# Nanobody design against Bordetella flagellar FliJ protein

Target, FliJ: MSTPSPDPAQTLRQAADRLARARRAHEHGERGLALLMQSRENFINSLRNTGLNYAQAKIKFDICLEQQRDLQKRITRELEYAQRNYLQLVSDTAKV

Starting nanobody (VHH), numbered sequentially along the chain: QVQLVESGGGLVQAGGSLRLSCAASGFTISDQIVHWYRQAPGKEREWVAAITSLKGFTHYADSVKGRFTISRDNAKNTVYLQMNSLKPEDTAVYYCNVQRISDGGRIYDYWGQGTQVTVSA

Predicted structure:
Amino acid sequence: MSTPSPDPAQTLRQAADRLARARRAHEHGERGLALLMQSRENFINSLRNTGLNYAQAKIKFDICLEQQRDLQKRITRELEYAQRNYLQLVSDTAKV
Amino acid sequence: QVQLVESGGGLVQAGGSLRLSCAASGFTISDQIVHWYRQAPGKEREWVAAITSLKGFTHYADSVKGRFTISRDNAKNTVYLQMNSLKPEDTAVYYCNVQRISDGGRIYDYWGQGTQVTVSA
Repeated sequence: MSTPSPDPAQTLRQAADRLARARRAHEHGERGLALLMQSRENFINSLRNTGLNYAQAKIKFDICLEQQRDLQKRITRELEYAQRNYLQLVSDTAKV
Repeated sequence: QVQLVESGGGLVQAGGSLRLSCAASGFTISDQIVHWYRQAPGKEREWVAAITSLKGFTHYADSVKGRFTISRDNAKNTVYLQMNSLKPEDTAVYYCNVQRISDGGRIYDYWGQGTQVTVSA
């Protein structure tokens, strides 16, 4: 069963939309990492107020930070892919 | 305010080299895809090369591969186009361009003023 060929203009728009979403996700994640790092002492102090000692609170912060960094790596790879895909489509439609 | 300024164009003999610069202000150039386009008299605008944000993946039109190199100096907020082995058919006004992409995939372009490159036989 064949599918209809996508309209080239619609294909480029879809790639541009994917790129826009990837860019926004990357910006949001970078802001989130910056805020998390900025809040380290408040984060740790809040956990200590619940009964954890400093070492226990630090471990929980470090786990949270590493999880956020791992997510940001995946988001960054998506942005890199979306950029390359978009440029390939731009190159394919370029005229001499 | 967003501004792109090209420089480095001029007259050069075939086989020669030029380096074009695109200096950005009002935004961080490494956060955007930066393109070079060119337009010769009486012809449609032609895409030439691009460099991506982040790691700076580069891509080139077939007509310039192996002769042109796009690069970026983040400290100077500038993108370059090194043009080697120039041919008369490279004669054009060269433009740098940054494309902003909105929600829904709509493309908004920022262009420099252009810089003339003339390659004599």

All structures and binding effects described here are computed predictions, not experimental measurements.

## Round 1: R100W+I101V+G104P

The CDR3 changes R100W+I101V+G104P had a strongly negative predicted effect relative to the starting design. Binder I101 had packed against target A16, L19 and A20, while binder G104 grazed target R13 and D17, and binder R100 made no steady contact. The variant could not be placed reliably on the target. A shorter side chain at 101 or a proline-stiffened loop may have spoiled the fit, but the changes were not tested separately. The starting design remained the current lead.

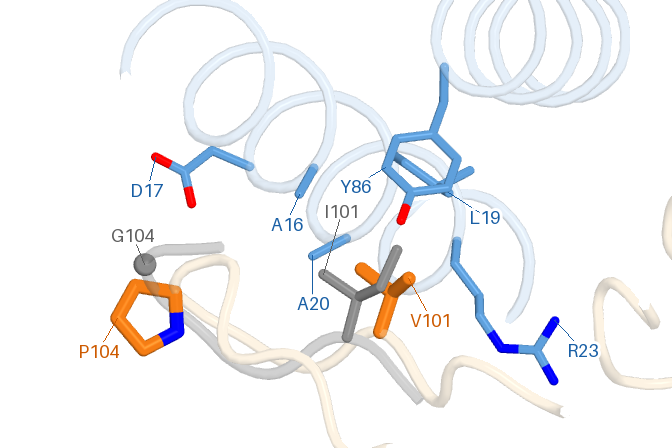
I101V and G104P near target A16, D17, L19 and A20, with old side chains in gray, new ones in orange and target residues in blue. Each close-up shows one of several predicted models, with close polar atoms joined by dashes; the discussion ignores those that don't recur across predictions.

## Round 2: H35F

For H35F in CDR1, the predicted effect was also strongly negative, and the change was dropped. Binder H35 had only brushed target L87, yet with phenylalanine no convincing complex emerged. So light a contact did not explain the result, although the larger ring, unable to form histidine's hydrogen bonds, may have fitted poorly within the binder.

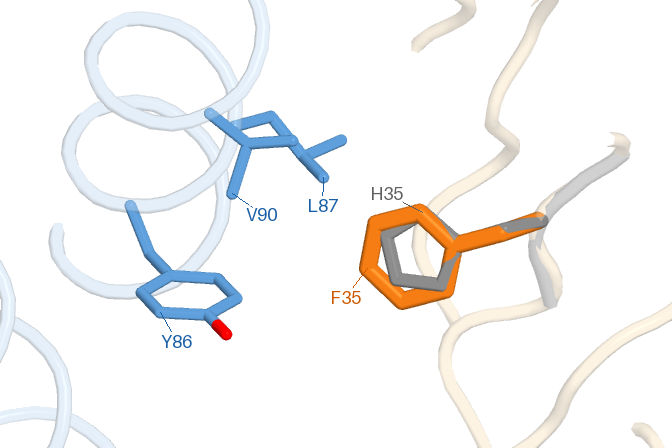
H35F laid onto the earlier design's pose, beside target Y86, L87 and V90.

## Round 3: T52L+S53Y+H59S

T52L+S53Y+H59S, all in CDR2, had a positive predicted effect and became the current lead. Binder S53 had hydrogen-bonded to target Q83. Y53 kept the backbone bond and also reached target L19 and R23, whose nonpolar carbons suit an aromatic ring. Binder L52 lay against target Q83 and L87 as threonine had, and binder S59 still touched L87.

Nearby, binder L54 gained packing and a backbone hydrogen bond with target Q83. Binder I33 exchanged target Q83 and L87 for Y86, and binder W47 lost target V90. The tyrosine's reach was a plausible contributor, but this round could not apportion the gain.

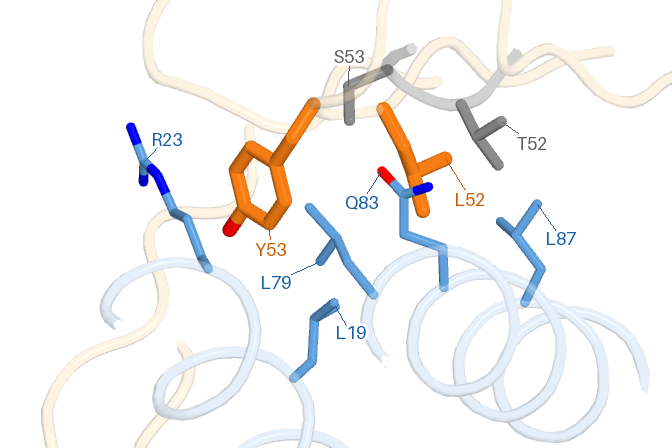
S53Y and T52L with target L19, R23, L79, Q83 and L87.

## Round 4: S59G

The predicted effect of S59G was positive, and the variant replaced the current lead. Serine had packed against target L87, whereas glycine scarcely reached it. In exchange, binder W47 gained contact with L87 and binder H35 with target V90. Removing the small polar side chain probably let these larger neighbors settle onto the hydrophobic face of the helix.

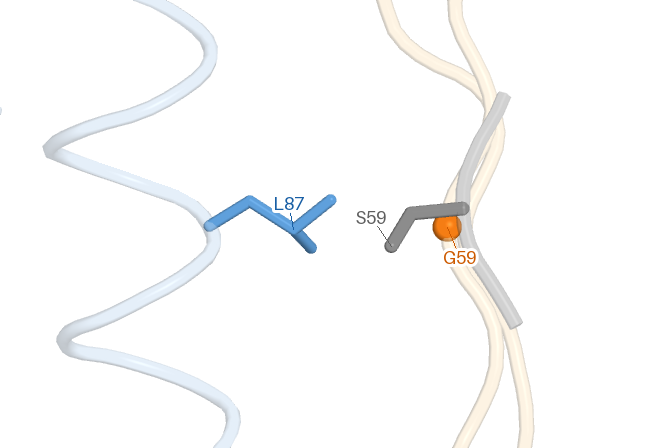
S59G beside target L87.

## Round 5: Y53F

Y53F produced a large negative predicted effect and was not retained. Like tyrosine, binder F53 packed against target L19 and R23 and formed a backbone hydrogen bond to target Q83, so the contacts did not account for the loss. The missing hydroxyl may have suited the partly polar surroundings of R23, although no bond from it was identified.

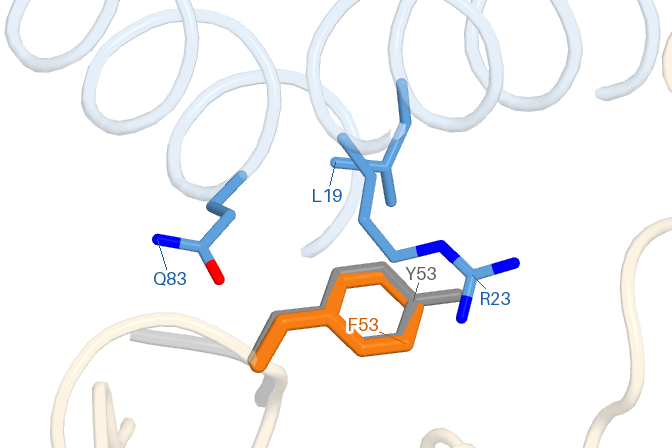
Y53F with target L19, R23 and Q83.

## Round 6: Y53G+G59R+G104A

Combining Y53G+G59R+G104A gave a strongly negative predicted effect, leaving the current lead unchanged. Binder G53 lost target L19 and R23 and only skimmed Q83. Binder A104 lacked the backbone hydrogen bonds that G104 made to target R13 and D17 in the current lead.

Binder R59 added packing on target L87 and S91 and a hydrogen bond to Q88, and binder K55 formed a salt bridge with target E80. However, binder W47 moved from target L87 to V90, and binder L54 lost target L79 and E80. The new contacts apparently did not repay these losses.

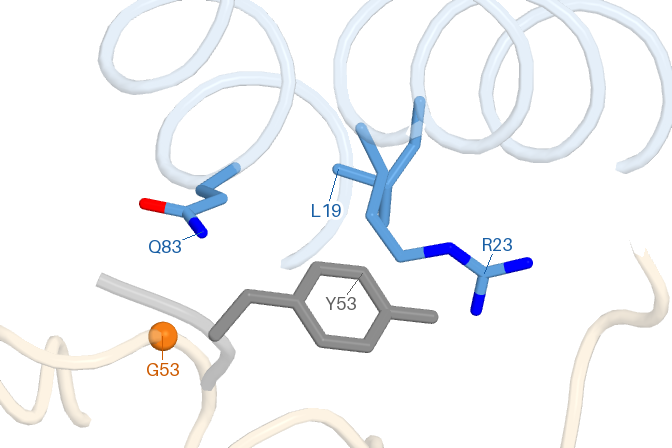
Y53G with target L19, R23 and Q83.

## Round 7: L52S+Y53S+L54I

With L52S+Y53S+L54I, the predicted effect was strongly negative, and the set was discarded. No dependable binding arrangement was found. In the current lead, binder L52 covered target Q83 and L87, binder Y53 reached target L19 and R23, and binder L54 lay against target H26, T76, L79, E80 and Q83. The serines removed much of this packing surface, and isoleucine's branching near the backbone may have compounded the loss.

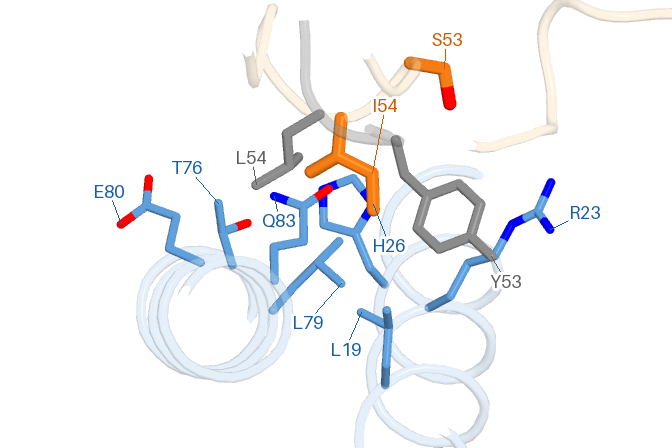
L54I and Y53S laid onto the earlier design's pose, with target L19, R23, H26, T76, L79, E80 and Q83.

## Round 8: D31A+I33F+L52T

D31A+I33F+L52T was rejected after a large negative predicted effect. Binder A31 lost the backbone hydrogen bond that D31 made to target R23, and binder T52 kept target Q83 but not L87. Binder F33 extended from target Y86 to L19 and Q83, while binder Y53 lost L19, suggesting that the rings competed for space. Binder W47 again traded target L87 for V90, and binder K55 gained a salt bridge to target E80 as binder L54 left that residue.

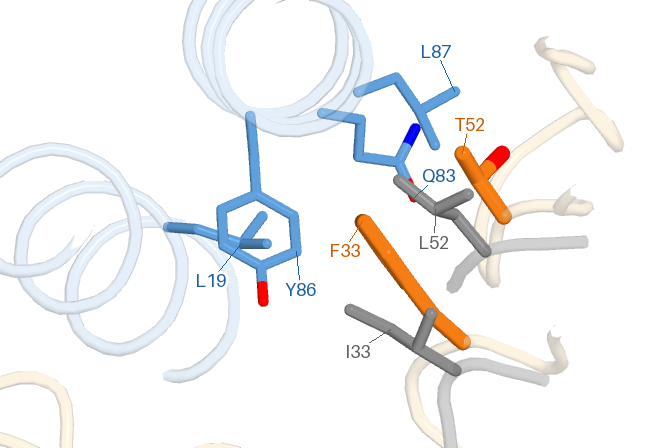
I33F and L52T with target L19, Q83, Y86 and L87.

## Round 9: F57H+G104D+I107D

A strongly negative predicted effect followed F57H+G104D+I107D, and the current lead was kept. The variant had no reliable placement. Binder F57 had packed against target Q83 and R84, binder G104 had bonded through its backbone to target R13 and D17, and binder I107 had rested on target L12, A16 and Y86. Aspartate at 107 would put charge on a hydrophobic patch, and at 104 it could repel target D17, though neither cause was isolated.

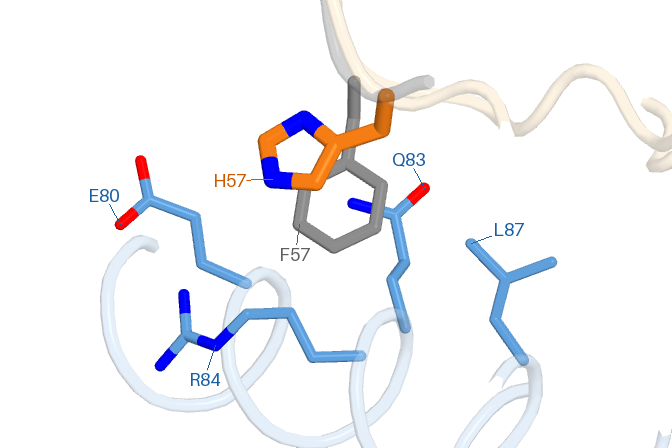
F57H with target E80, Q83, R84 and L87.

## Round 10: Y53S

Restoring the original serine with Y53S had a strongly negative predicted effect and was not adopted. No credible complex was obtained, and serine would be too short to replace tyrosine against target L19 and R23. Because the starting design had accommodated serine, this suggested that the remodeled CDR2 had come to depend on binder Y53.

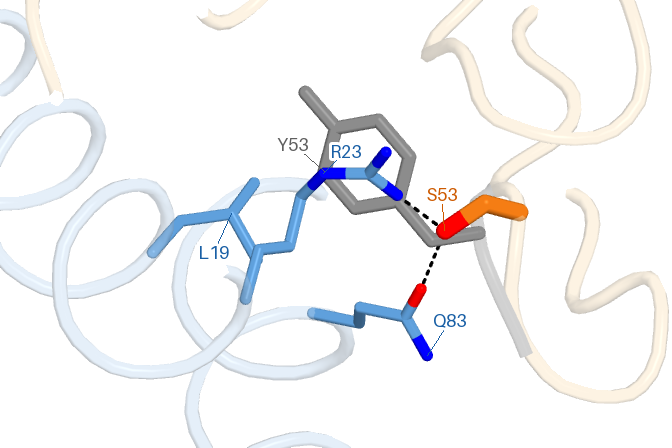
Y53S with target L19, R23 and Q83.

## Round 11: Y53F+L54V+Q99R

The predicted effect of Y53F+L54V+Q99R was negative, and the current lead stood. Binder F53 retained tyrosine's contacts, and binder R99 hydrogen-bonded to target Y86 as glutamine had. The shorter binder V54 kept its backbone bond to target Q83 but packed only against L79.

Binder H35 gained packing and a hydrogen bond with target Y86, while binder I101 and I107 lost that residue and binder W47 shifted from target L87 to V90. The penalty was smaller than for Y53F alone, so the accompanying changes could not be assumed harmful.

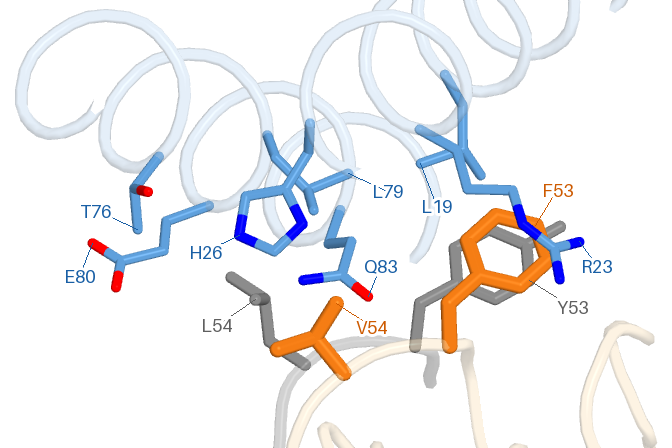
L54V and Y53F with target L19, R23, H26, T76, L79, E80 and Q83.

## Round 12: L54Y+G59D+S102T

For L54Y+G59D+S102T, the predicted effect was large and negative, and none of the changes was carried forward. Binder Y54 kept most of leucine's contacts but stopped packing against target Q83, and binder Y53 lost its backbone bond to Q83. Binder D59 and T102 remained in marginal contact with target L87 and A20, respectively. Binder F57 gained L87 as W47 lost it. A bulky ring at 54 or a charge near L87 may have unseated CDR2.

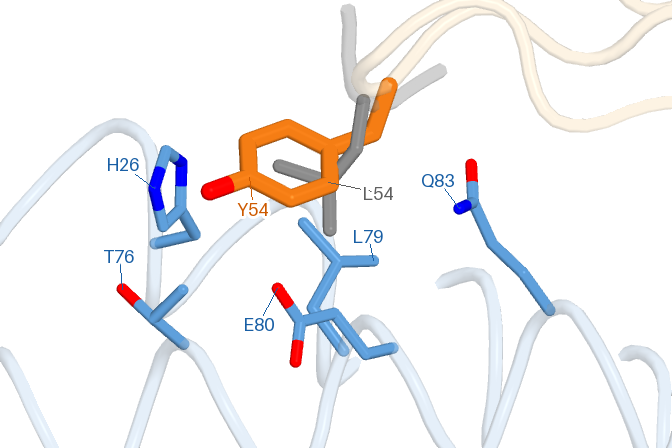
L54Y with target H26, T76, L79, E80 and Q83.

## Round 13: L52R

L52R alone had a strongly negative predicted effect and was set aside. Binder L52 had packed against target Q83 and L87, whereas the arginine variant could not be positioned with confidence. A long, charged side chain probably fitted poorly in a site that called for compact nonpolar packing.

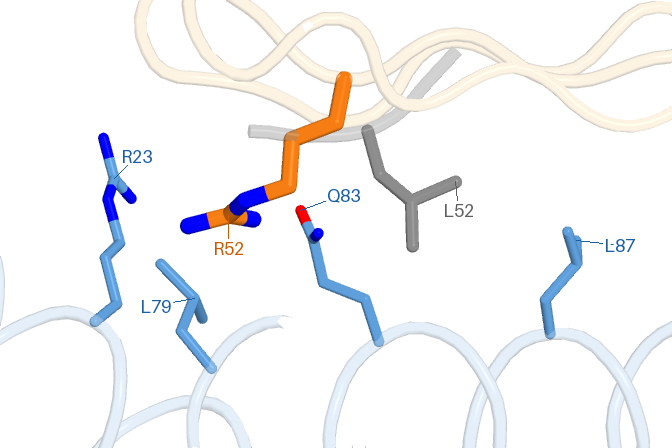
L52R laid onto the earlier design's pose, with target R23, L79, Q83 and L87.

## Round 14: L52T+F57L+D103F

The set L52T+F57L+D103F also yielded a strongly negative predicted effect, so the current lead was retained. No trustworthy arrangement emerged. The changes shrank binder residues 52 and 57, which had covered target Q83, R84 and L87 between them, and removed the charge behind the salt bridge from binder D103 to target R24. Any of these could have contributed.

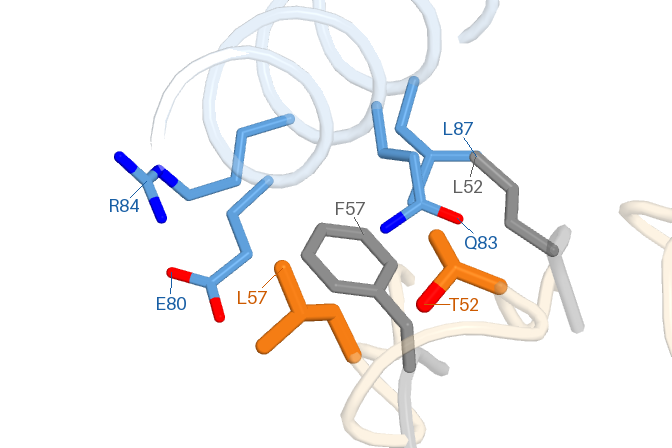
F57L and L52T with target E80, Q83, R84 and L87.

## Round 15: Q99D

For Q99D, the predicted effect was strongly negative, and glutamine was kept. Binder Q99 had hydrogen-bonded to target Y86, but aspartate hardly reached it and the binder shifted. Binder H35 took up contact with target Y86 and binder I33 with target L19. Meanwhile, binder I101 lost target Y86, binder W47 lost target L87, and binder G104 lost its bond to target D17. Since arginine had preserved the bond to Y86, aspartate was probably too short, and its negative charge may also have been unsuitable.

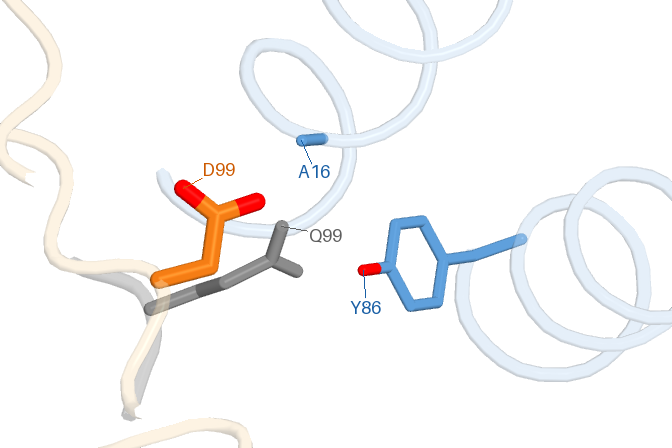
Q99D with target A16 and Y86, showing the old binder laid onto the new pose.

## Round 16: Y53E

Y53E had a large negative predicted effect and did not displace the current lead. Binder E53 packed against target R23 and formed a salt bridge with it, but lost target L19 and the backbone bond to Q83. Binder D31 also lost its bond to R23, and binder W47 slipped from target L87 to V90. Charge pairing seemed a poor substitute for the overall fit of tyrosine.

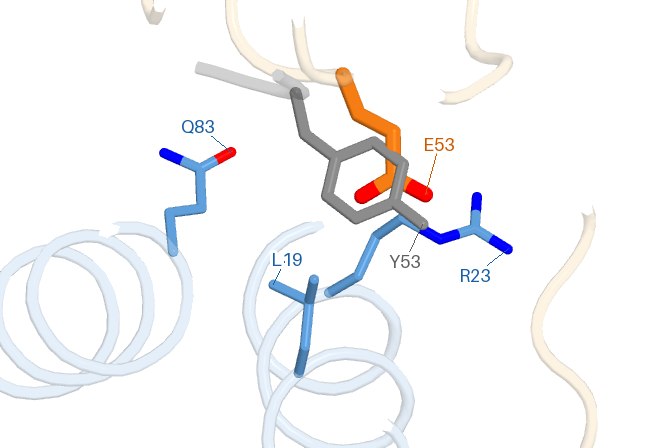
Y53E with target L19, R23 and Q83.

## Round 17: F57V+G59P+D103T

With F57V+G59P+D103T, the predicted effect was strongly negative, and the changes were dropped. The binder could not be placed reliably. Valine offered less surface than binder F57 to target Q83 and R84, proline constrained the backbone at binder position 59, and threonine could not replace the salt bridge from binder D103 to target R24. Their individual contributions remained unresolved.

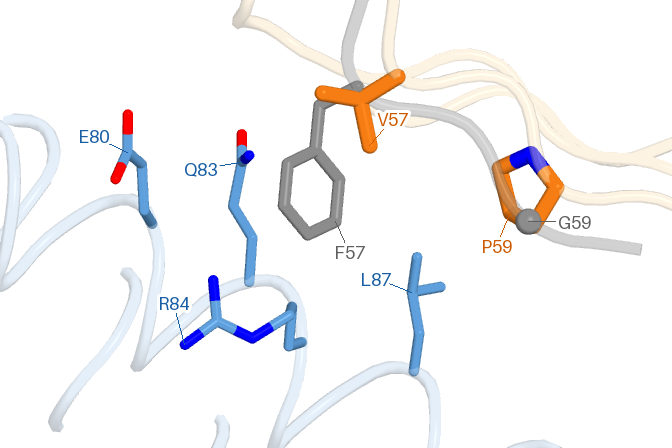
F57V and G59P with target E80, Q83, R84 and L87.

## Final design and target preferences

The best design came from round 4 and carried T52L+S53Y+H59G relative to the start. Its overall predicted effect was strongly positive, although confidence in the modeled interface was moderate.

Final sequence: QVQLVESGGGLVQAGGSLRLSCAASGFTISDQIVHWYRQAPGKEREWVAAILYLKGFTGYADSVKGRFTISRDNAKNTVYLQMNSLKPEDTAVYYCNVQRISDGGRIYDYWGQGTQVTVSA

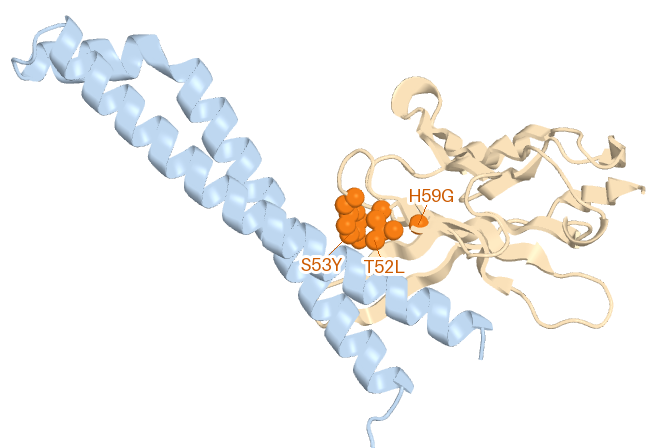
The final complex, with the target in pale blue, the binder in pale orange and side chains that differ from the start as orange spheres.

The predictions favored close packing by CDR2 across the target's helices. Binder position 53 called for tyrosine against target L19 and R23, with even phenylalanine falling short. Leucine suited binder position 52 against target Q83 and L87. Glycine was preferred at binder position 59, apparently leaving room for W47 to reach target L87. Binder L54, spanning target H26, T76, L79, E80 and Q83, and binder F57, on target Q83 and R84, also carried the interface, although they were changed only in combinations.

Elsewhere, the predictions favored keeping H35 and a hydrogen-bonding side chain at binder position 99 long enough to reach target Y86. The best design also retained hydrophobic binder I101 and I107 against target A16 and Y86, binder D103 opposite target R24, and binder G104 beside target R13 and D17, but none was tested alone. The predictions argued against small side chains at 53, charged ones at 52 or 53, and trading established packing for a new salt bridge.